# Side-chain swaps in a minibinder against a regulatory protein

Target, a regulatory protein or possibly one domain of it: MQSIPVDTARLGTMTCIVAPEVRLANRETGEVRTTREGVPVYTVGVAVRQEGRRASIIEVSVNGEPAGITEGTRVTLTGLVAFSWAMGDRHGLSFRAESITPAPTAPAATPAGRKGAEA

Starting minibinder, 93 residues: SDEEDEELLEEILEELEEEGVSLEEVGMSAEMLRKFIKFAKSYGFTPEEIKKIIKEFVKTVNENYKETGEILSDDDLYDIMEQYVDFVKEEEN

The predicted pose of the binder on its target:
Amino acid sequence: MQSIPVDTARLGTMTCIVAPEVRLANRETGEVRTTREGVPVYTVGVAVRQEGRRASIIEVSVNGEPAGITEGTRVTLTGLVAFSWAMGDRHGLSFRAESITPAPTAPAATPAGRKGAEA
Amino acid sequence: SDEEDEELLEEILEELEEEGVSLEEVGMSAEMLRKFIKFAKSYGFTPEEIKKIIKEFVKTVNENYKETGEILSDDDLYDIMEQYVDFVKEEEN
């Protein structure tokens, strides 16, 4: 098992397709899954679309509730890591990000400090 | 019940110890496994299935540690264990 840092700048567009959901440690009691430090763990379903390529879907875990993310929100994944695992004849990739935030949609507007009338 | 879960956990720990497999050396705890037992039961796994899954997972983590020296965080290990369970459940259905 080994962590593989992902260069998200090369993934193209990333869009939330499953809104953030908290993981449960126990479905019978409703106990929330937390890190060793007590922080709730969330997952977000993300569609990854590189220009000219087919979309793929990954589930991304993050510690703490991501703010401002709903289905259809373009997102930025910061510190994305894939964990490759193999056990017996089974294998998979588990994804985790340090944060998931809404992607910037446009550059900041011209500073509001318009100079007024230029003399 | 909690008593049944504790009995299962004790069986697992005993069997792992007999096989020379350590939880603590790889950052796993009995508390994590106790939580996982409750989680897996809520998905409908039997005690026998849960024991098999946990033992296989812990042995795999120990082998990777002995071979590579890699240490994954508790959170990363739990993420992998949840995904593994999903694969097992999908194969049964």
């Amino acid at each position: 098992m080994q962590s593989i840092p992902v260069d998200t700048a090369r993934l193209g567009t990333m869009t939330c397709i499953v809104a953030p959901e908290v993981r449960l440690a126990n479905r019978e009691t409703g106990e929330v899954r937390t890190t060793r430090e007590g922080v709730p763990v969330y997952t977000v379903g993300v569609a990854v679309r590189q220009e000219g390529r087919r979309a793929s879907i990954i589930e991304v875990s993050v510690n703490g509730e991501p703010a401002g993310i709903t289905e259809g929100t373009r997102v930025t994944l910061t510190g994305l890591v894939a964990f490759s695992w193999a056990m017996g004849d089974r294998h998979g990739l588990s994804f985790r990000a340090e944060s998931i935030t809404p992607a910037p949609t446009a550059p900041a507007a011209t500073p509001a400090g318009r100079k007024g009338a230029e003399a | 019940s909690d008593e049944e879960d504790e009995e299962l956990l004790e069986e697992i720990l005993e069997e792992l110890e007999e096989e020379g497999v350590s939880l603590e050396e790889v950052g796993m705890s009995a508390e994590m496994l106790r939580k996982f037992i409750k989680f897996a039961k809520s998905y409908g796994f039997t005690p026998e299935e849960i024991k098999k899954i946990i033992k296989e997972f812990v042995k795999t983590v120990n082998e990777n540690y002995k071979e590579t020296g890699e240490i994954l965080s508790d959170d990363d290990l739990y993420d992998i264990m949840e995904q593994y369970v999903d694969f097992v459940k999908e194969e049964e259905n």

The site centred on target strands that presented Phe83, Trp85 and Met87, along with the charged Arg90 and Arg96. Target loops added Met1, Arg23, Arg27, Arg33 and Arg36. The binder met this hydrophobic, arginine-rich surface mainly through helix 4, with support from helices 2 and 3 and a loop.

All structures and effects on binding were computed predictions, not measurements. Each design was made from, and compared with, the best one so far, called the baseline.

## I80V

Binder Ile80, in helix 4, rested against the target's Met1, Phe83 and Trp85. Shortening it to valine was expected to leave affinity about the same, and the baseline stayed as it was. Val80 kept both aromatic partners but lost target Met1, which binder Thr60 now touched. The smaller branched side chain seemed sufficient to cover the rings.

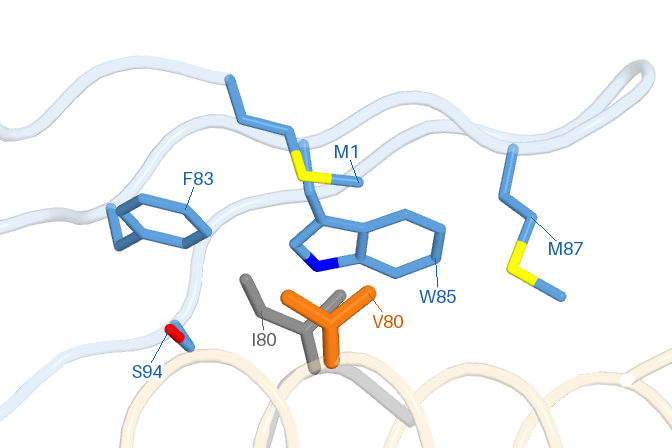
I80V with target Met1, Phe83, Trp85, Met87 and Ser94, showing the old side chain in gray, the new one in orange and target residues in blue. Dashes in these pictures mark polar contacts in a single prediction; the text goes by what most predictions agree on, which may be fewer bonds.

## E91I

In helix 4, binder Glu91 lay against target Arg90 and formed a salt bridge with it. The swap to isoleucine was expected to reduce affinity and was dropped. Ile91 only grazed the arginine, and binder Tyr84 lost its hydrogen bond to that same residue. Removing the complementary charge was the likely cost.

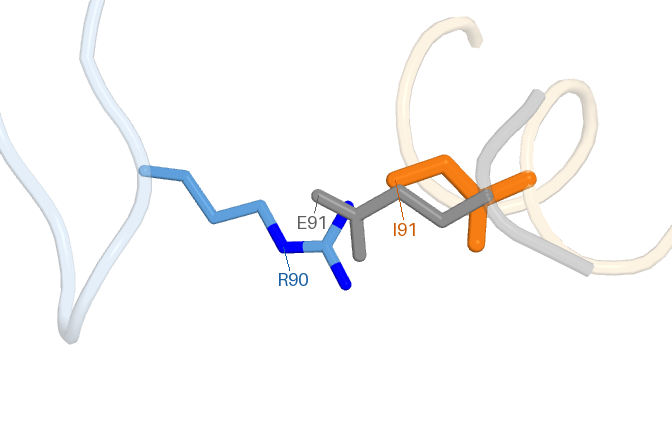
E91I beside target Arg90.

## Y84H

Histidine replaced binder Tyr84, a helix 4 residue that contacted target Trp85, Met87 and Arg90 and hydrogen-bonded to the arginine. Reduced affinity was expected, so tyrosine stayed. His84 still met target Met87 and Arg90, but lacked the hydrogen bond and the tryptophan contact. Its smaller ring probably spanned the patch less well.

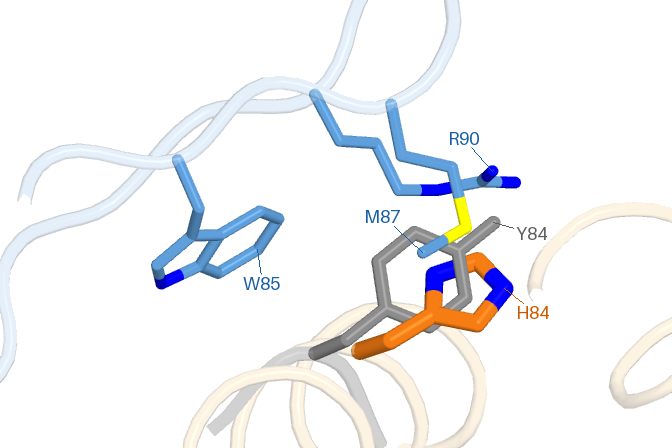
Y84H among target Trp85, Met87 and Arg90.

## N64H

Binder Asn64, in helix 3, scarcely reached target Met1. Histidine here was expected to enhance affinity, and this design became the baseline. His64 settled against the methionine, plausibly because a ring offered more packing surface than a small amide. Elsewhere, binder Asp79 gained a hydrogen bond to target Ser94, while binder Asp75 left target Thr35 and the like-charged Glu37 for Arg96. These shifts may also have helped.

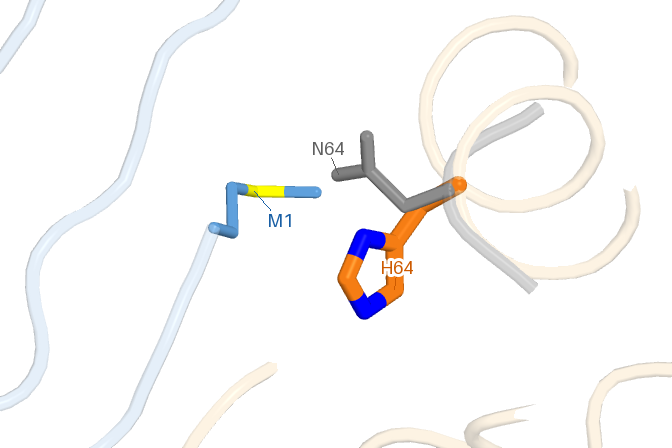
N64H next to target Met1.

## I80S and Q83T

This design put serine at binder position 80 and threonine at 83, both in helix 4. Ile80 had touched target Met1, Phe83 and Trp85, while binder Gln83 had lain on target Trp85, hydrogen-bonding to it and to the Leu93 backbone. Together the swaps were expected to reduce affinity greatly, and neither was kept. The binder could not be placed reliably, leaving its new contacts unknown. Lost hydrophobic surface and shorter hydrogen-bonding reach were both plausible causes.

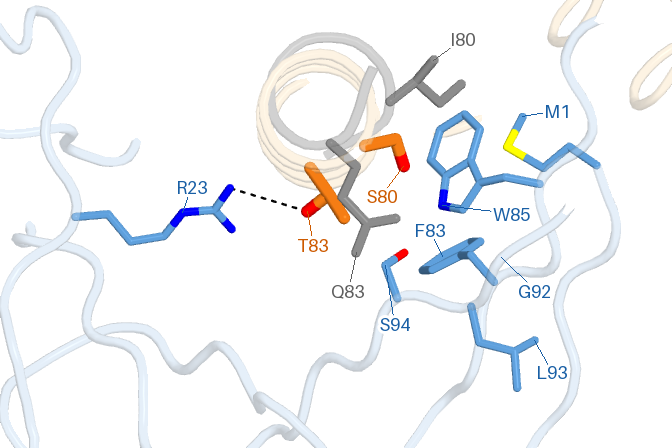
I80S and Q83T with target residues including Met1, Phe83, Trp85 and Leu93.

## F87Q

Binder Phe87, in helix 4, leaned on target Arg90. Its swap to glutamine was expected to enhance affinity and joined N64H in the baseline. Gln87 preserved the arginine contact and added a hydrogen bond to the backbone of target His91. An amide likely suited this spot because it could pair with a strand's exposed backbone, as a phenyl ring could not.

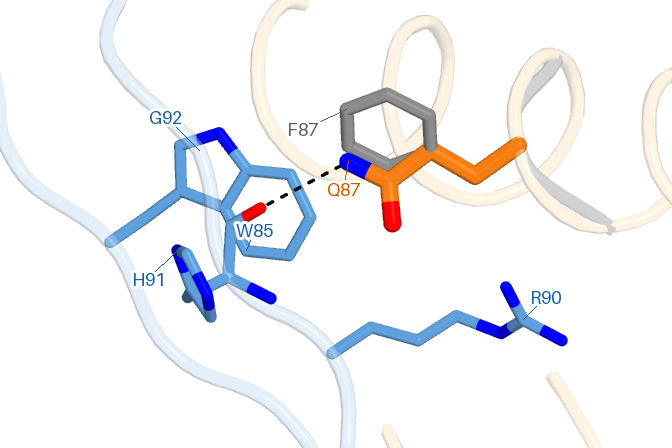
F87Q near target Trp85, Arg90, His91 and Gly92.

## D74E and Y84F

In helix 4, binder Asp74 became glutamate and Tyr84 became phenylalanine. In the baseline, the aspartate formed a salt bridge with target Arg36, and the tyrosine touched target Trp85, Met87 and Arg90, now without its hydrogen bond. A large reduction in affinity was expected, and the pair was discarded. Glu74 lost the bridge and hardly met the arginine, whereas Phe84 kept the ring's contacts. This design alone could not divide the cost between the swaps.

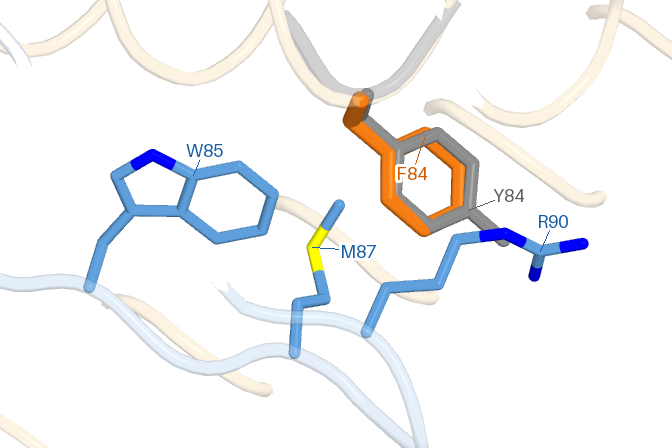
The Y84F swap of this pair, with target Trp85, Met87 and Arg90.

## Y84F and V88I

Y84F was next paired with isoleucine in place of binder Val88, one turn along helix 4. The valine had touched target Arg90, and the tyrosine target Trp85, Met87 and Arg90. This combination was expected to reduce affinity sharply and was set aside. Both new side chains kept those partners. Binder Glu56 lost a hydrogen bond to the target's Gly88 backbone, and binder Asp75 gained a backbone hydrogen bond with target Arg96. Suspicion fell on Y84F, which the previous design shared.

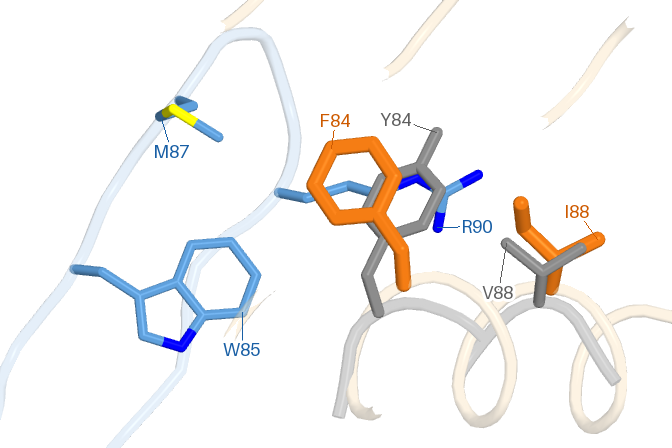
Y84F and V88I facing target Trp85, Met87 and Arg90.

## Y84F

Alone, Y84F removed just the hydroxyl from the binder ring lying against target Trp85, Met87 and Arg90. That was expected to reduce affinity greatly, enough to account for both paired results, and Tyr84 was retained. Phe84 had the same partners, although the bond from binder Glu56 to target Gly88 disappeared again. The hydroxyl appeared important, but the contacts did not explain why.

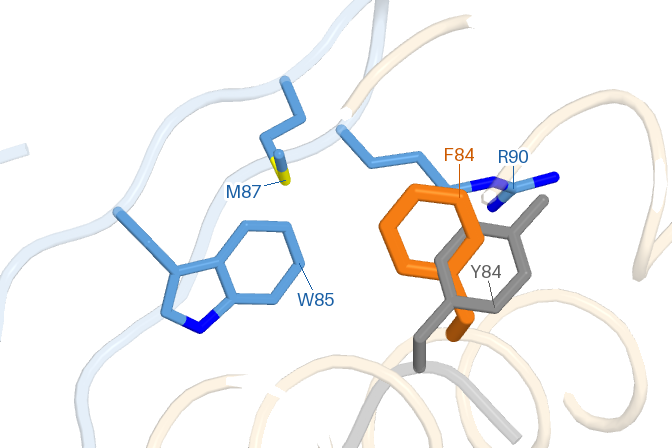
Y84F alone, with target Trp85, Met87 and Arg90.

## D75E

Binder Asp75, early in helix 4, formed salt bridges with target Arg33 and Arg96, plus a backbone hydrogen bond with the former. Lengthening it to glutamate left expected affinity essentially unchanged, and the swap was not adopted. Glu75 lost the bridges but stayed against target Arg96 and made a backbone hydrogen bond there. Perhaps the bridges added little, since binder Asp79 also paired with these arginines.

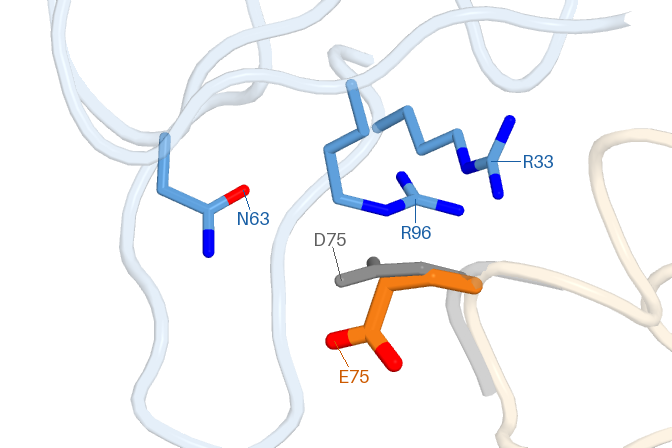
D75E with target Arg33, Asn63 and Arg96.

## T60L

Leucine replaced binder Thr60, which touched target Met87 from helix 3. The design was expected to reduce affinity substantially and went no further. Leu60 still met the methionine, but binder Glu56 lost its contacts with target Met87 and Gly88, and binder Leu72 came away from target Phe83. The bulkier side chain may have pushed nearby surfaces apart.

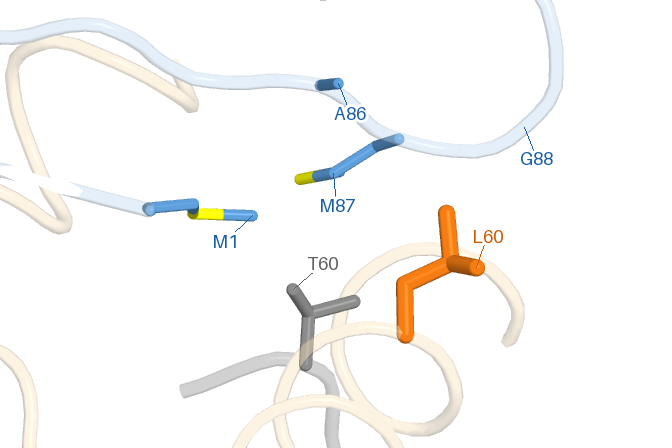
T60L near target Met1, Ala86, Met87 and Gly88.

## V88I

Binder Val88, a helix 4 neighbour of target Arg90, was changed to isoleucine by itself. No appreciable change in affinity was expected, so the baseline stood. Ile88 made the same contact, suggesting room for an extra methyl group but no benefit from it. This supported Y84F as the source of the loss when the two were combined.

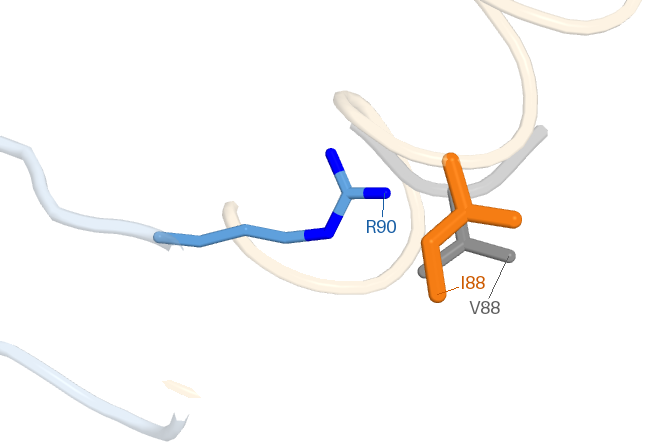
V88I beside target Arg90.

## I80V on the N64H and F87Q baseline

Valine again replaced binder Ile80, which still contacted target Met1, Phe83 and Trp85. Affinity was expected to hold roughly steady, and isoleucine remained. As before, Val80 gave up the methionine and kept the aromatic rings. The hydrogen bond from binder Glu56 to target Gly88 also vanished, so its loss alone was unlikely to explain the Y84F and T60L results.

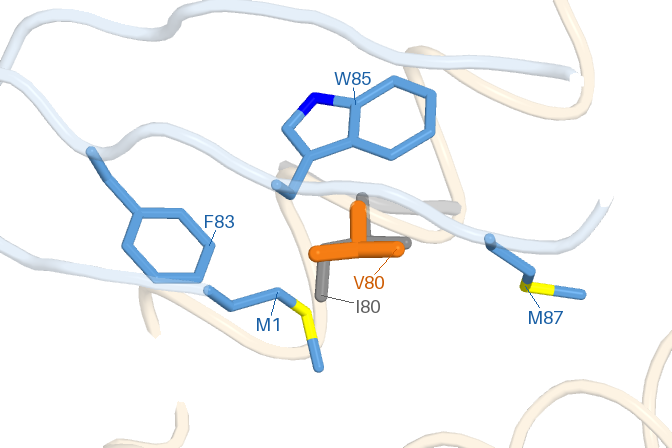
I80V with target Met1, Phe83, Trp85 and Met87.

## D79Y

From helix 4, binder Asp79 formed salt bridges with target Arg23, Arg33 and Arg96 and hydrogen-bonded to Ser94. Tyrosine in its place was expected to reduce affinity and was not carried forward. Tyr79 lay against target Phe83, Ser94 and Arg96 and bonded to the Phe95 backbone, while binder Gln83 lost its hydrogen bond to target Trp85. The added packing apparently could not make up for removing an acid from among the arginines and disturbing its neighbours.

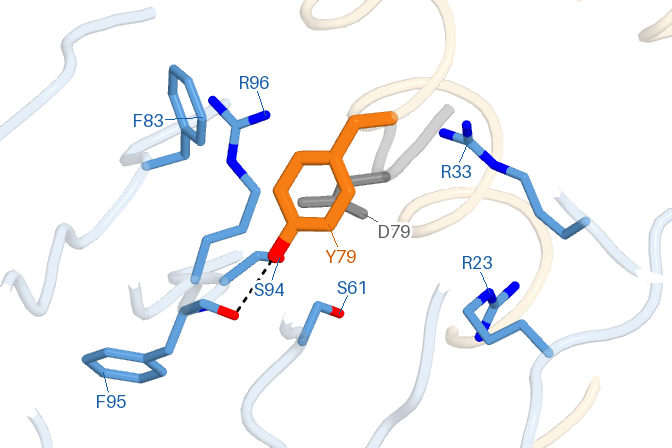
D79Y amid target residues including Arg23, Arg33, Phe83, Ser94, Phe95 and Arg96.

## K41L

Binder Lys41, in helix 2, only brushed target Glu28. With leucine there, expected affinity was about the same, and the baseline was kept. Leu41 found no lasting partner on the target, consistent with a peripheral position. Binder Asp74 stopped packing against target Arg36, and binder Asp79 lost its bridge to target Arg23, at no evident cost.

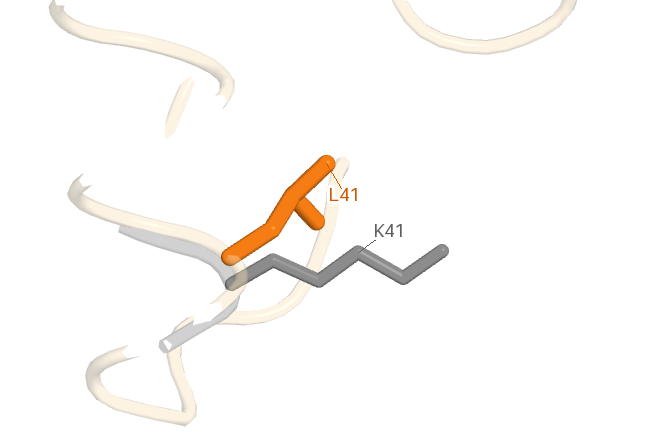
K41L, with no target residue close enough to be drawn.

## L72I and E82D

Isoleucine replaced binder Leu72, a loop residue touching target Met1 and Phe83, and aspartate replaced binder Glu82, which bridged from helix 4 to target Arg23 and Arg33. The pair was expected to enhance affinity, and both swaps entered the baseline. Ile72 kept the same partners, Asp82 retained only the bridge to target Arg23, and binder Asp74 no longer lay against target Arg36. A subtler improvement in fit was possible, but the contacts did not explain the gain, and neither swap was tested alone.

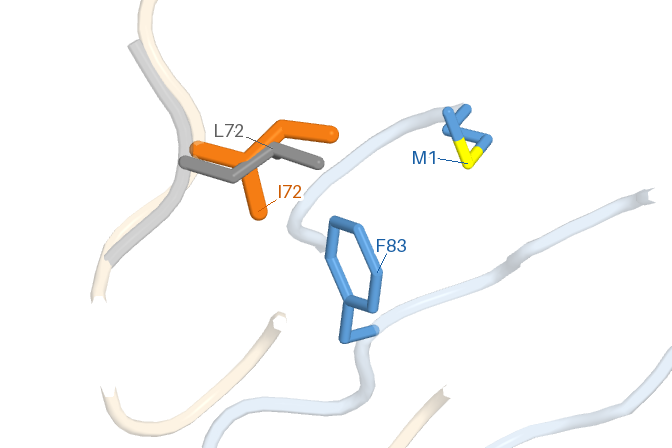
The L72I swap of this pair, with target Met1 and Phe83.

## The design with N64H, L72I, E82D and F87Q

Best design overall: SDEEDEELLEEILEELEEEGVSLEEVGMSAEMLRKFIKFAKSYGFTPEEIKKIIKEFVKTVNEHYKETGEIISDDDLYDIMDQYVDQVKEEEN

With these four swaps, the binder was expected to have greatly enhanced affinity over the starting design, and its interface was modelled with confidence.

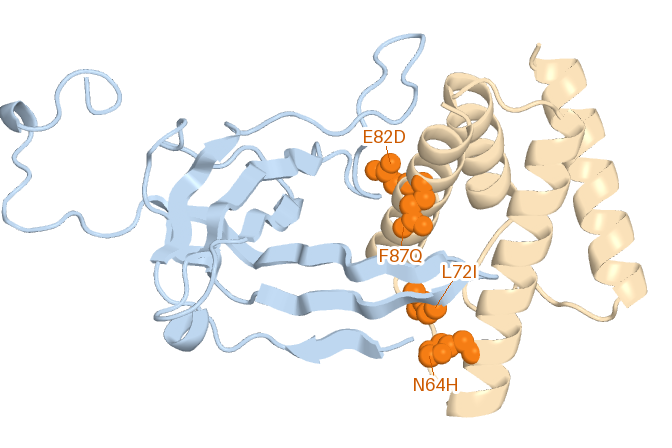
The whole final complex, with the target in pale blue, the binder in pale orange and the side chains changed by N64H, L72I, E82D and F87Q as orange spheres.

## What the target wanted from a binder

The predictions favored an interface carried by helix 4, with hydrophobic cover over target Phe83, Trp85 and Met87. Binder position 80 accepted isoleucine or valine, while 84 called for tyrosine over histidine or phenylalanine. Glutamines at binder positions 83 and 87 reached the target's strand backbone, and histidine at 64 packed against target Met1. Binder Ile72 and Asp82 were favored as a pair.

Facing the target's arginines, the predictions favored acids: binder Asp79 for target Arg33 and Arg96, and binder Glu91 for target Arg90. Binder positions 41, 75 and 88 tolerated the swaps tried. The changes to avoid, as modelled, were trading Asp79 or Glu91 for bulky uncharged residues, removing the Tyr84 hydroxyl, enlarging Thr60 to leucine, and placing small polar side chains at 80 and 83 together.